The target is a GAF domain-containing protein from Alphaproteobacteria.

Target sequence: MIYDQLHAACAALGTRLFTVTVQDLTLDVARRAYTSHPMEYPVSGTKPLTRDGWYDHCITGQQTFVANTTPEFAKYFFDHALISSLGLGSCINIPLVENGAVLGTVNLLAEEHHFTPEKLAAYEALVAQHHTALAAEMAKG

Starting binder sequence: LKEIIKRFKKVLKEAEKAKEEAKKRYGEDKEYVIKFKPIRLPKGILFLNPWIVNAKTGEDVVEVEAELLLTPEELQ

The two are predicted to dock like this:
Amino acid sequence: MIYDQLHAACAALGTRLFTVTVQDLTLDVARRAYTSHPMEYPVSGTKPLTRDGWYDHCITGQQTFVANTTPEFAKYFFDHALISSLGLGSCINIPLVENGAVLGTVNLLAEEHHFTPEKLAAYEALVAQHHTALAAEMAKG
Amino acid sequence: LKEIIKRFKKVLKEAEKAKEEAKKRYGEDKEYVIKFKPIRLPKGILFLNPWIVNAKTGEDVVEVEAELLLTPEELQ
Repeated sequence: MIYDQLHAACAALGTRLFTVTVQDLTLDVARRAYTSHPMEYPVSGTKPLTRDGWYDHCITGQQTFVANTTPEFAKYFFDHALISSLGLGSCINIPLVENGAVLGTVNLLAEEHHFTPEKLAAYEALVAQHHTALAAEMAKG
Repeated sequence: LKEIIKRFKKVLKEAEKAKEEAKKRYGEDKEYVIKFKPIRLPKGILFLNPWIVNAKTGEDVVEVEAELLLTPEELQ
């Protein structure tokens, strides 16, 4: 399973919480398709897509969102207290783009300041290396 | 107690909004309920996150983007 493989590769680089979100732009929702923490972040239900600065950057702009401190992601993430309680302080969301649209995001969380330029390059390279398999799996919903 | 109630009302308001959006998005002919799911965190913290659930099937429909986080002191 590609999500398990990518999770293991990201964990080897220091990722502590790993999820995959799939976009359904017709319904204007996101769905969690994979989680390393099923109690806190279950694979179920949907989330409405809020048009905010995160959306403008990650979904509309198709750029990796990076927050290396809690204040940076607390602007957009209602669950920032849950994240902090798990001992996590940084987050990136890497959009997977196919045919000019974001199919989903690969979501990585770790300790504060984990996502240095070197780590970002490594994580983005991992996602790019697995692009075709990720796109095929995300298309399944 | 007064501050906890204020926070709960705020979360419930967001949950009611999410329920109305679920009706629009997934059909008004289904029964939707708000369900708070407890998550126990370190240091005795309780995290309550509301979900919109199909009342008949028990299936999760929408995760509400709101939370109620209670400390051990607040739980006494």

Binding was never measured; every structure and outcome here is a computed prediction.

The first design puts R25F into the starting binder, the initial reference. R25, in the binder's first helix, hydrogen-bonds to the backbone of target L27 and rests against target V29. The mutation is predicted to be unfavorable for binding. No reliable bound arrangement emerges, perhaps because a rigid ring cannot replace arginine's flexible reach and polar tip.

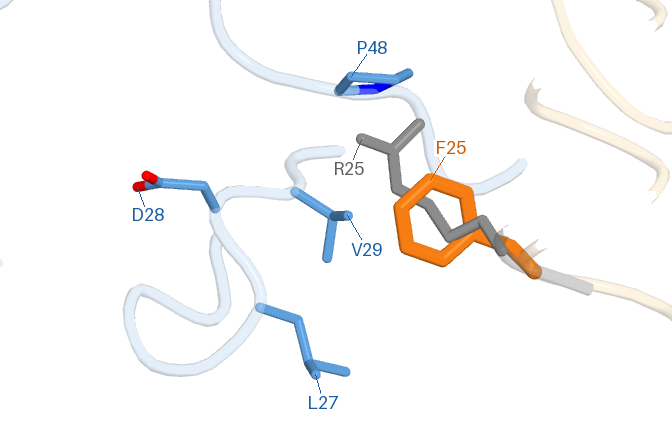
R25F near target L27, D28, V29 and P48, with the old side chain gray, the new one orange and target residues blue. Here and below, any dashes link polar atoms that lie close in one sampled model; the text follows the consensus of the predictions, so the two can differ.

V62E changes a valine in the binder's third strand that lies against target P48. For binding to the target, it is predicted to be beneficial, and this design becomes the reference. E62 still touches P48, while binder I39 gains contact with target L82 and binder R25 loses its hydrogen bond. Glutamate's methylenes may preserve the packing while its charge faces solvent, though the contacts do not clearly explain the gain.

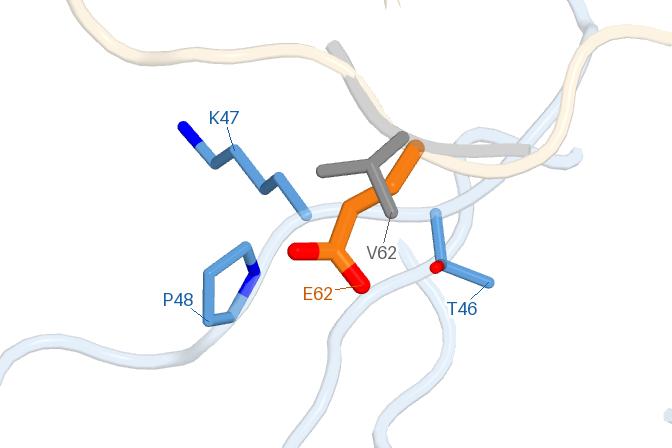
V62E beside target T46, K47 and P48.

E65N alters a binder loop residue that forms a salt bridge with target K47, hydrogen-bonds to T50 and touches F78. Swap it in and predicted binding is much like that of the reference, which is kept. N65 retains F78 and hydrogen-bonds to the backbone of target P48, possibly offsetting the lost polar contacts.

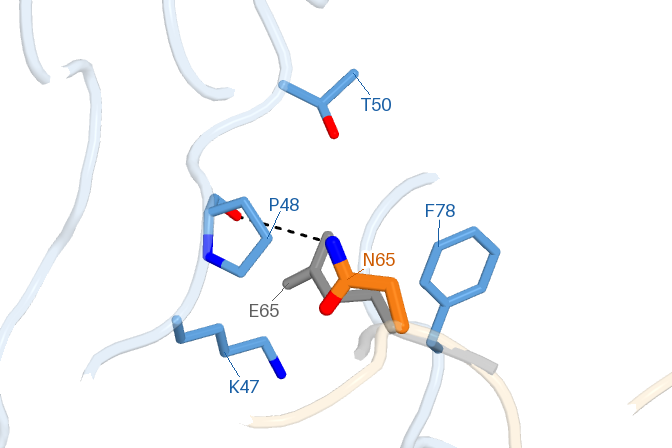
E65N among target K47, P48, T50 and F78.

R25D replaces the helix arginine, which now simply leans on target L27 and V29. When it is introduced into the reference, predicted binding declines sharply. The complex cannot be modelled with confidence. A short, negative side chain is probably a poor cover for these hydrophobic residues.

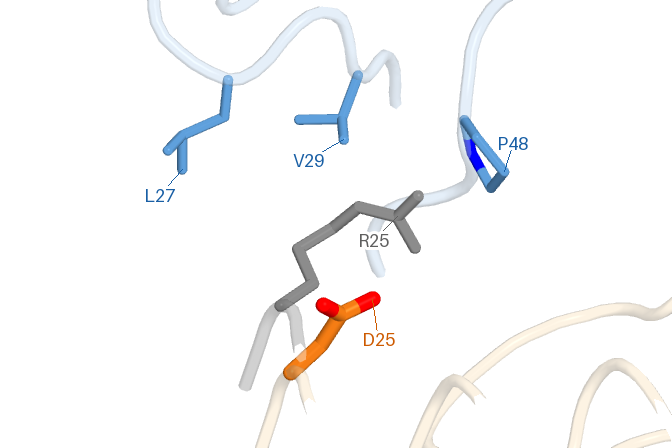
R25D near target L27, V29 and P48.

W51H changes the tryptophan in the binder's second strand that covers target P42 and S44. The variant's predicted engagement with the target fades greatly, and no dependable binding mode is found. Histidine is smaller and more polar, so it likely cannot supply the broad face that tryptophan offers the proline.

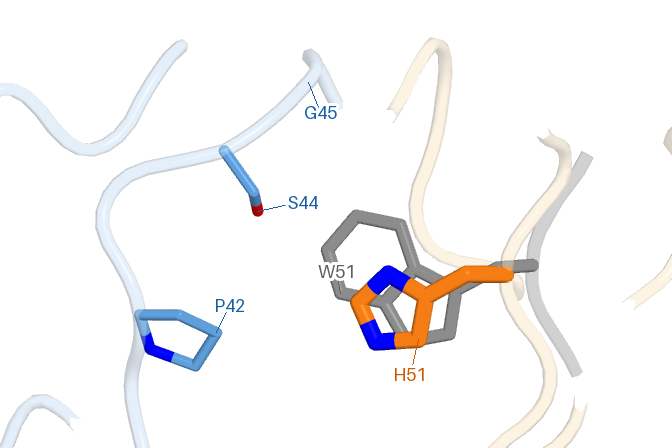
W51H beside target P42, S44 and G45.

E63D shortens a third-strand residue that pairs backbone to backbone with target T46 and touches F78. It is predicted to be highly unfavorable for binding. The binder has no convincing placement on the target. The charge is unchanged, so the cause may be lost reach or aspartate's poor fit in β-strands.

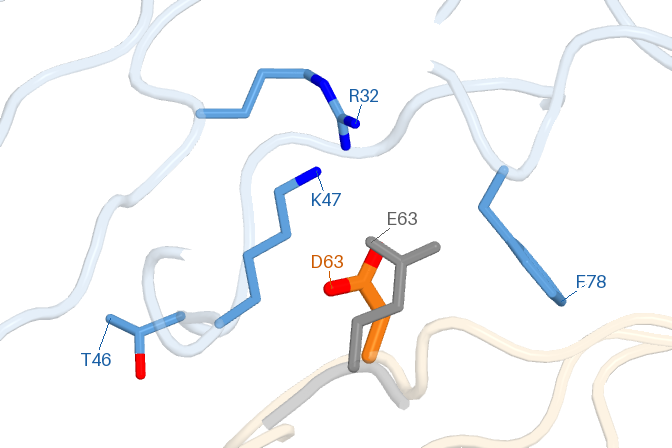
E63D with target R32, T46, K47 and F78.

E63T puts a β-branched residue at the same site, where glutamate contacts target T46 and F78. For binding to the target, it is predicted to be detrimental. The backbone bond survives and binder E62 gains a hydrogen bond to T46, but position 63 loses F78 and binder I39 loses target L82. Threonine suits strands, which suggests that glutamate's length or charge also matters.

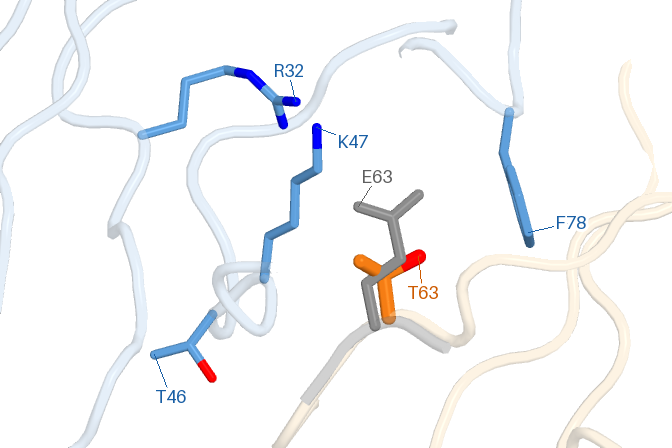
E63T with target R32, T46, K47 and F78.

R25T places a small, neutral residue where the binder's arginine meets target L27 and V29. Swap it in and the design ends up a weaker predicted binder. T25 reaches only L27. Taken with the phenylalanine and aspartate results, this suggests the site favors a long, flexible side chain.

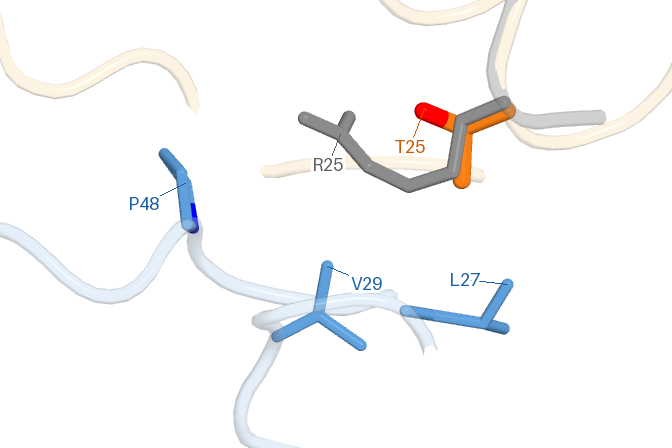
R25T near target L27, V29 and P48.

L41I changes a leucine in the binder's first strand that sits against L82 and S85 on a target helix. When it is introduced, predicted binding improves, and the design becomes the reference, carrying V62E with it. I41 keeps both contacts, and binder F47 now also touches target A81 and S85. Isoleucine's branching may steady the strand and let F47 settle closer to the helix.

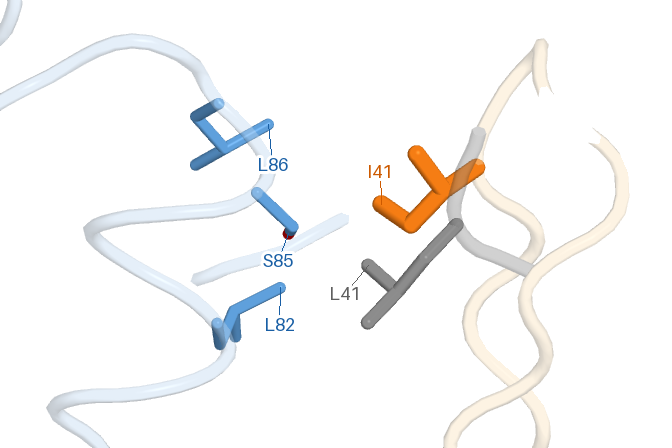
L41I against target L82, S85 and L86.

D60N neutralizes a binder loop aspartate that touches and hydrogen-bonds to target S44. The variant's predicted engagement with the target drops steeply. N60 keeps both interactions, but binder F47 loses target A81 and S85. The local contacts do not explain so large an effect; the carboxylate may make a better hydrogen bond or help shape the loop.

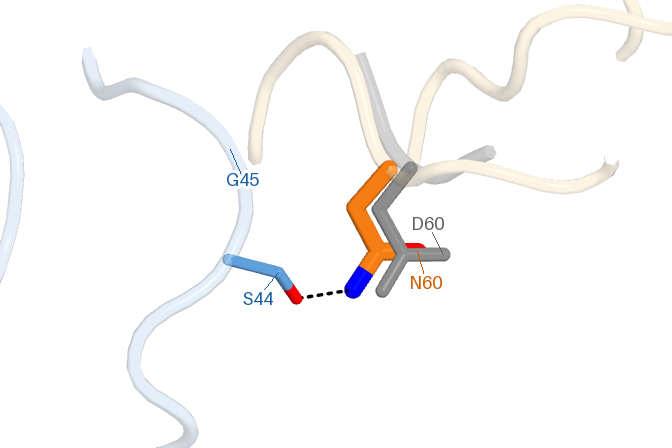
D60N beside target S44 and G45.

Y26E replaces a tyrosine in the binder's first helix that touches target L27 and hydrogen-bonds to T46. It is predicted to be strongly unfavorable for binding, and no trustworthy complex results. Glutamate probably cannot position a hydrogen-bonding group as tyrosine does, and it brings charge next to a leucine.

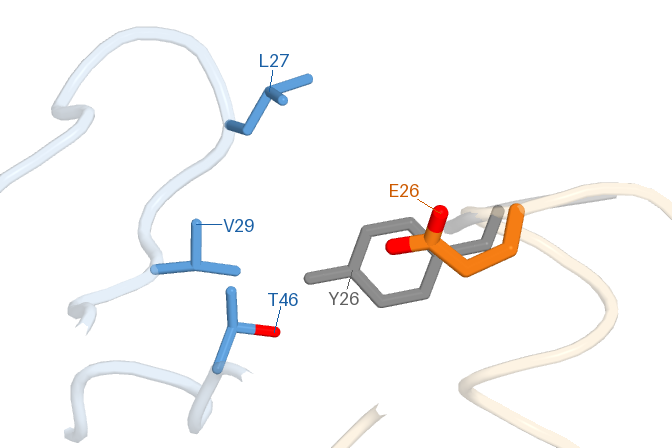
Y26E near target L27, V29 and T46.

E62D shortens the binder glutamate lying on target P48. For binding to the target, it is predicted to be severely detrimental. D62 keeps P48 and hydrogen-bonds to target T46, and binder R25, W51 and L69 gain contacts, but I39 loses target L82 and F47 loses S85. Aspartate favors strands less than valine or glutamate does and may shift the binder's seating, so extra contacts need not mean a better design.

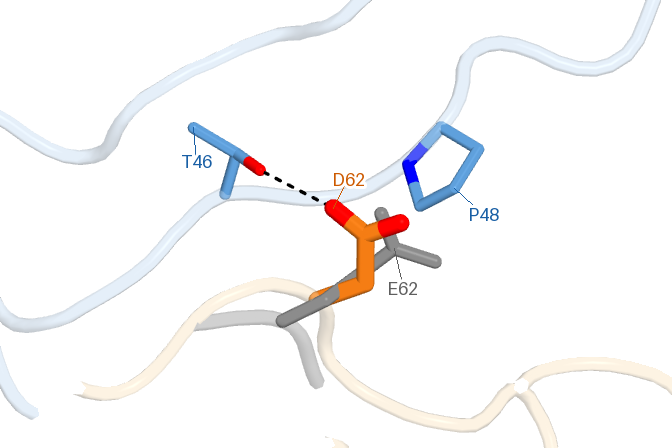
E62D beside target T46 and P48.

Y26F removes only the hydroxyl from the binder tyrosine that contacts target L27 and hydrogen-bonds to T46. Swap it in and the design ends up a far weaker predicted binder. F26 touches both residues but cannot form the hydrogen bond, which points to the hydroxyl as a key group.

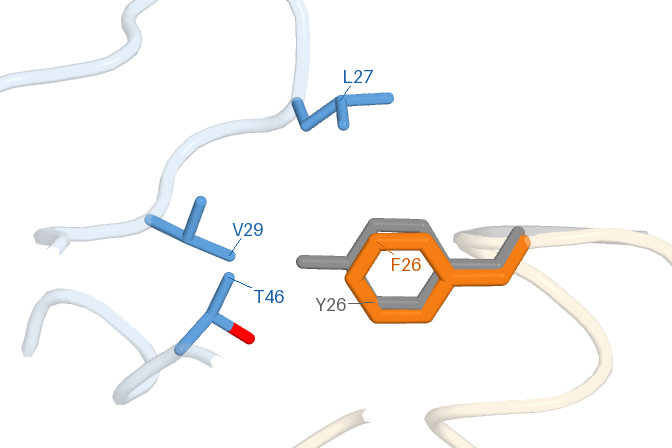
Y26F near target L27, V29 and T46.

D60L puts a hydrophobic residue in place of the binder aspartate bonded to target S44. When it is introduced into the reference, predicted binding declines markedly. L60 touches S44 without a hydrogen bond, and binder I39, F47 and E63 lose target L82, A81 and F78, respectively. Since asparagine also fares badly, the carboxylate itself appears important.

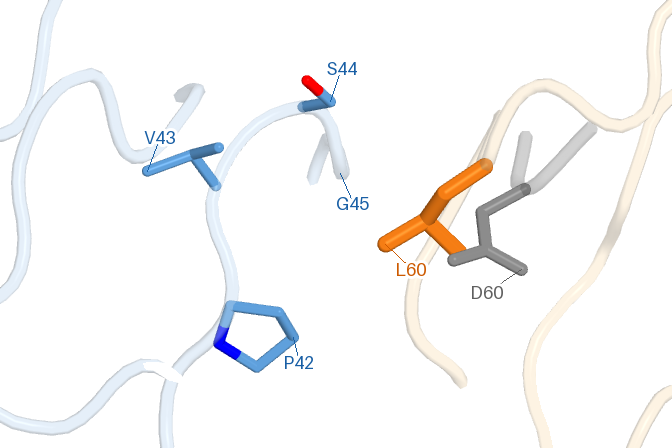
D60L with target P42, V43, S44 and G45.

N49R lengthens a residue in the binder's second strand that has no consistent contact with the target. The variant's predicted engagement intensifies, and it becomes the reference, retaining V62E and L41I. R49 hydrogen-bonds to the backbone of target E40 and lies against F78, which binder E63 no longer touches. Arginine likely spans a gap that asparagine cannot, and its positive charge suits the nearby acidic residues.

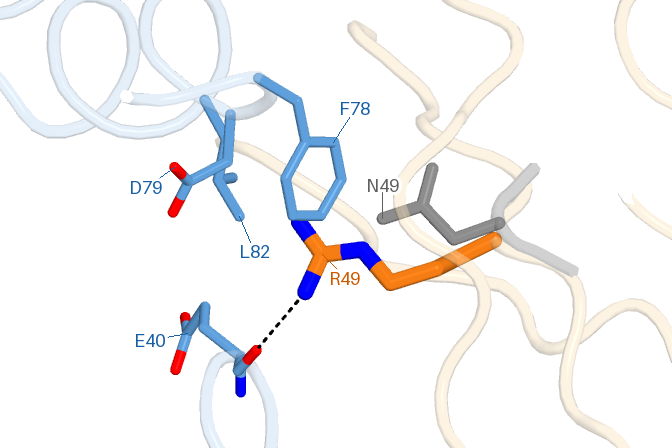
N49R among target E40, F78, D79 and L82.

E63G strips the side chain from a binder residue whose only steady contact is now the backbone bond with target T46. It is predicted to be unfavorable for binding. That bond persists, and binder Y26 picks up contact with target L27. Glycine may loosen the strand and, like threonine, it lacks a negative charge near target R32, which forms a salt bridge with E63 in the starting design.

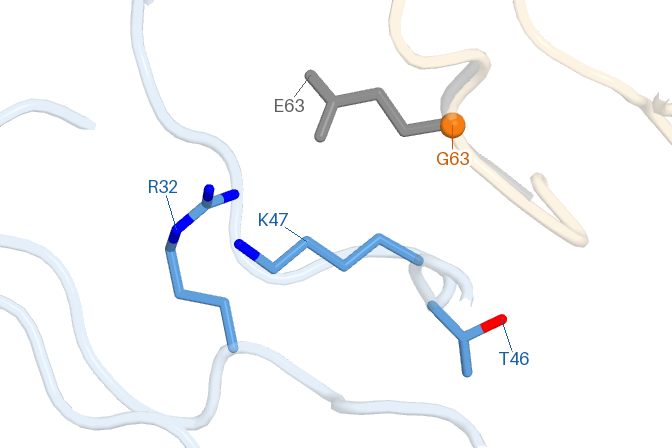
E63G with target R32, T46 and K47.

E67L changes a binder loop residue that only grazes target F78, D79 and L82. For binding to the target, it is predicted to be neutral, so the reference stands. L67 settles against F78 and D79, and binder E65 hydrogen-bonds to target T50, but binder R49 comes close to the like-charged target R32. These effects may cancel.

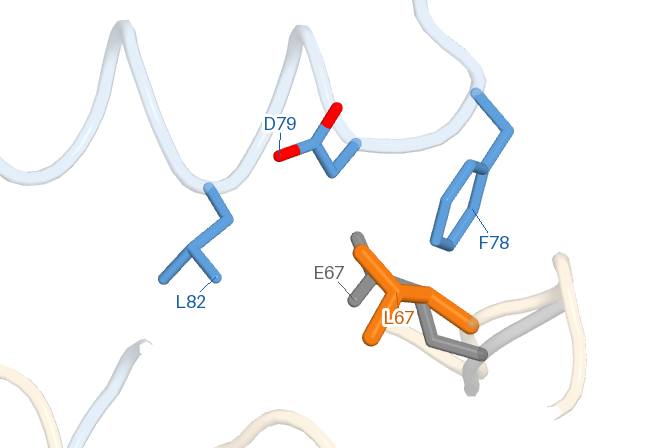
E67L near target F78, D79 and L82.

L69Y enlarges a residue in the binder's fourth strand that just brushes target A81. Swap it in and predicted binding is about the same as that of the reference, which is kept. Y69 makes no lasting target contact, suggesting that this position is peripheral.

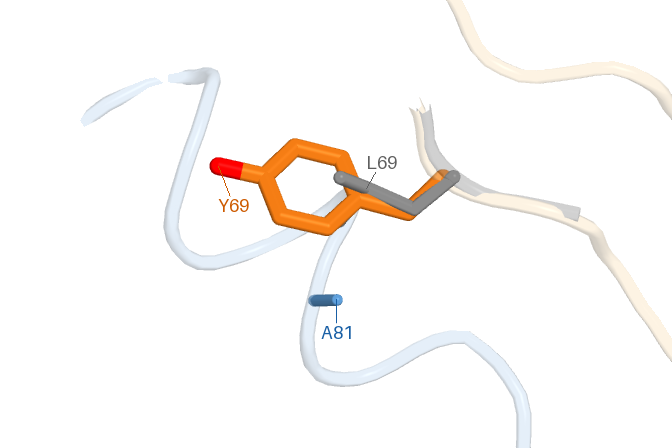
L69Y near target A81.

The best design carries V62E, L41I and N49R. It is predicted to bind far better than the starting binder, with a confidently modelled interface.

Final binder sequence: LKEIIKRFKKVLKEAEKAKEEAKKRYGEDKEYVIKFKPIRIPKGILFLRPWIVNAKTGEDVEEVEAELLLTPEELQ

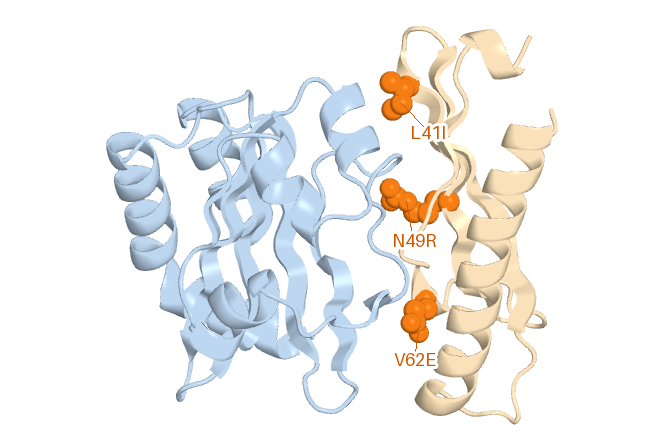
The final complex, with the target pale blue, the binder pale orange and side chains that differ from the start as orange spheres.

The predictions favor a binder whose strand pairs with target T46 through the backbones of positions 61 and 63, with glutamate at 62, against target P48, and at 63. Around this pairing they favor tyrosine at 26 to hydrogen-bond to T46, aspartate at 60 for target S44, and tryptophan at 51 over target P42. The target helix bearing A81, L82 and S85 takes hydrophobic side chains from binder I39, I41 and F47, with isoleucine preferred to leucine at 41. Long arginines suit position 25, across target L27 and V29, and position 49, reaching target E40 and F78.

Binder positions 65, 67 and 69 tolerate the mutations tried, without predicted gain. The predictions argue against shortening the side chains at 25, 51, 62 or 63, especially to aspartate at 25, 62 or 63, and against a phenylalanine at 25. They also disfavor removing the hydroxyl at 26 or the charge at 60, however conservative those mutations look.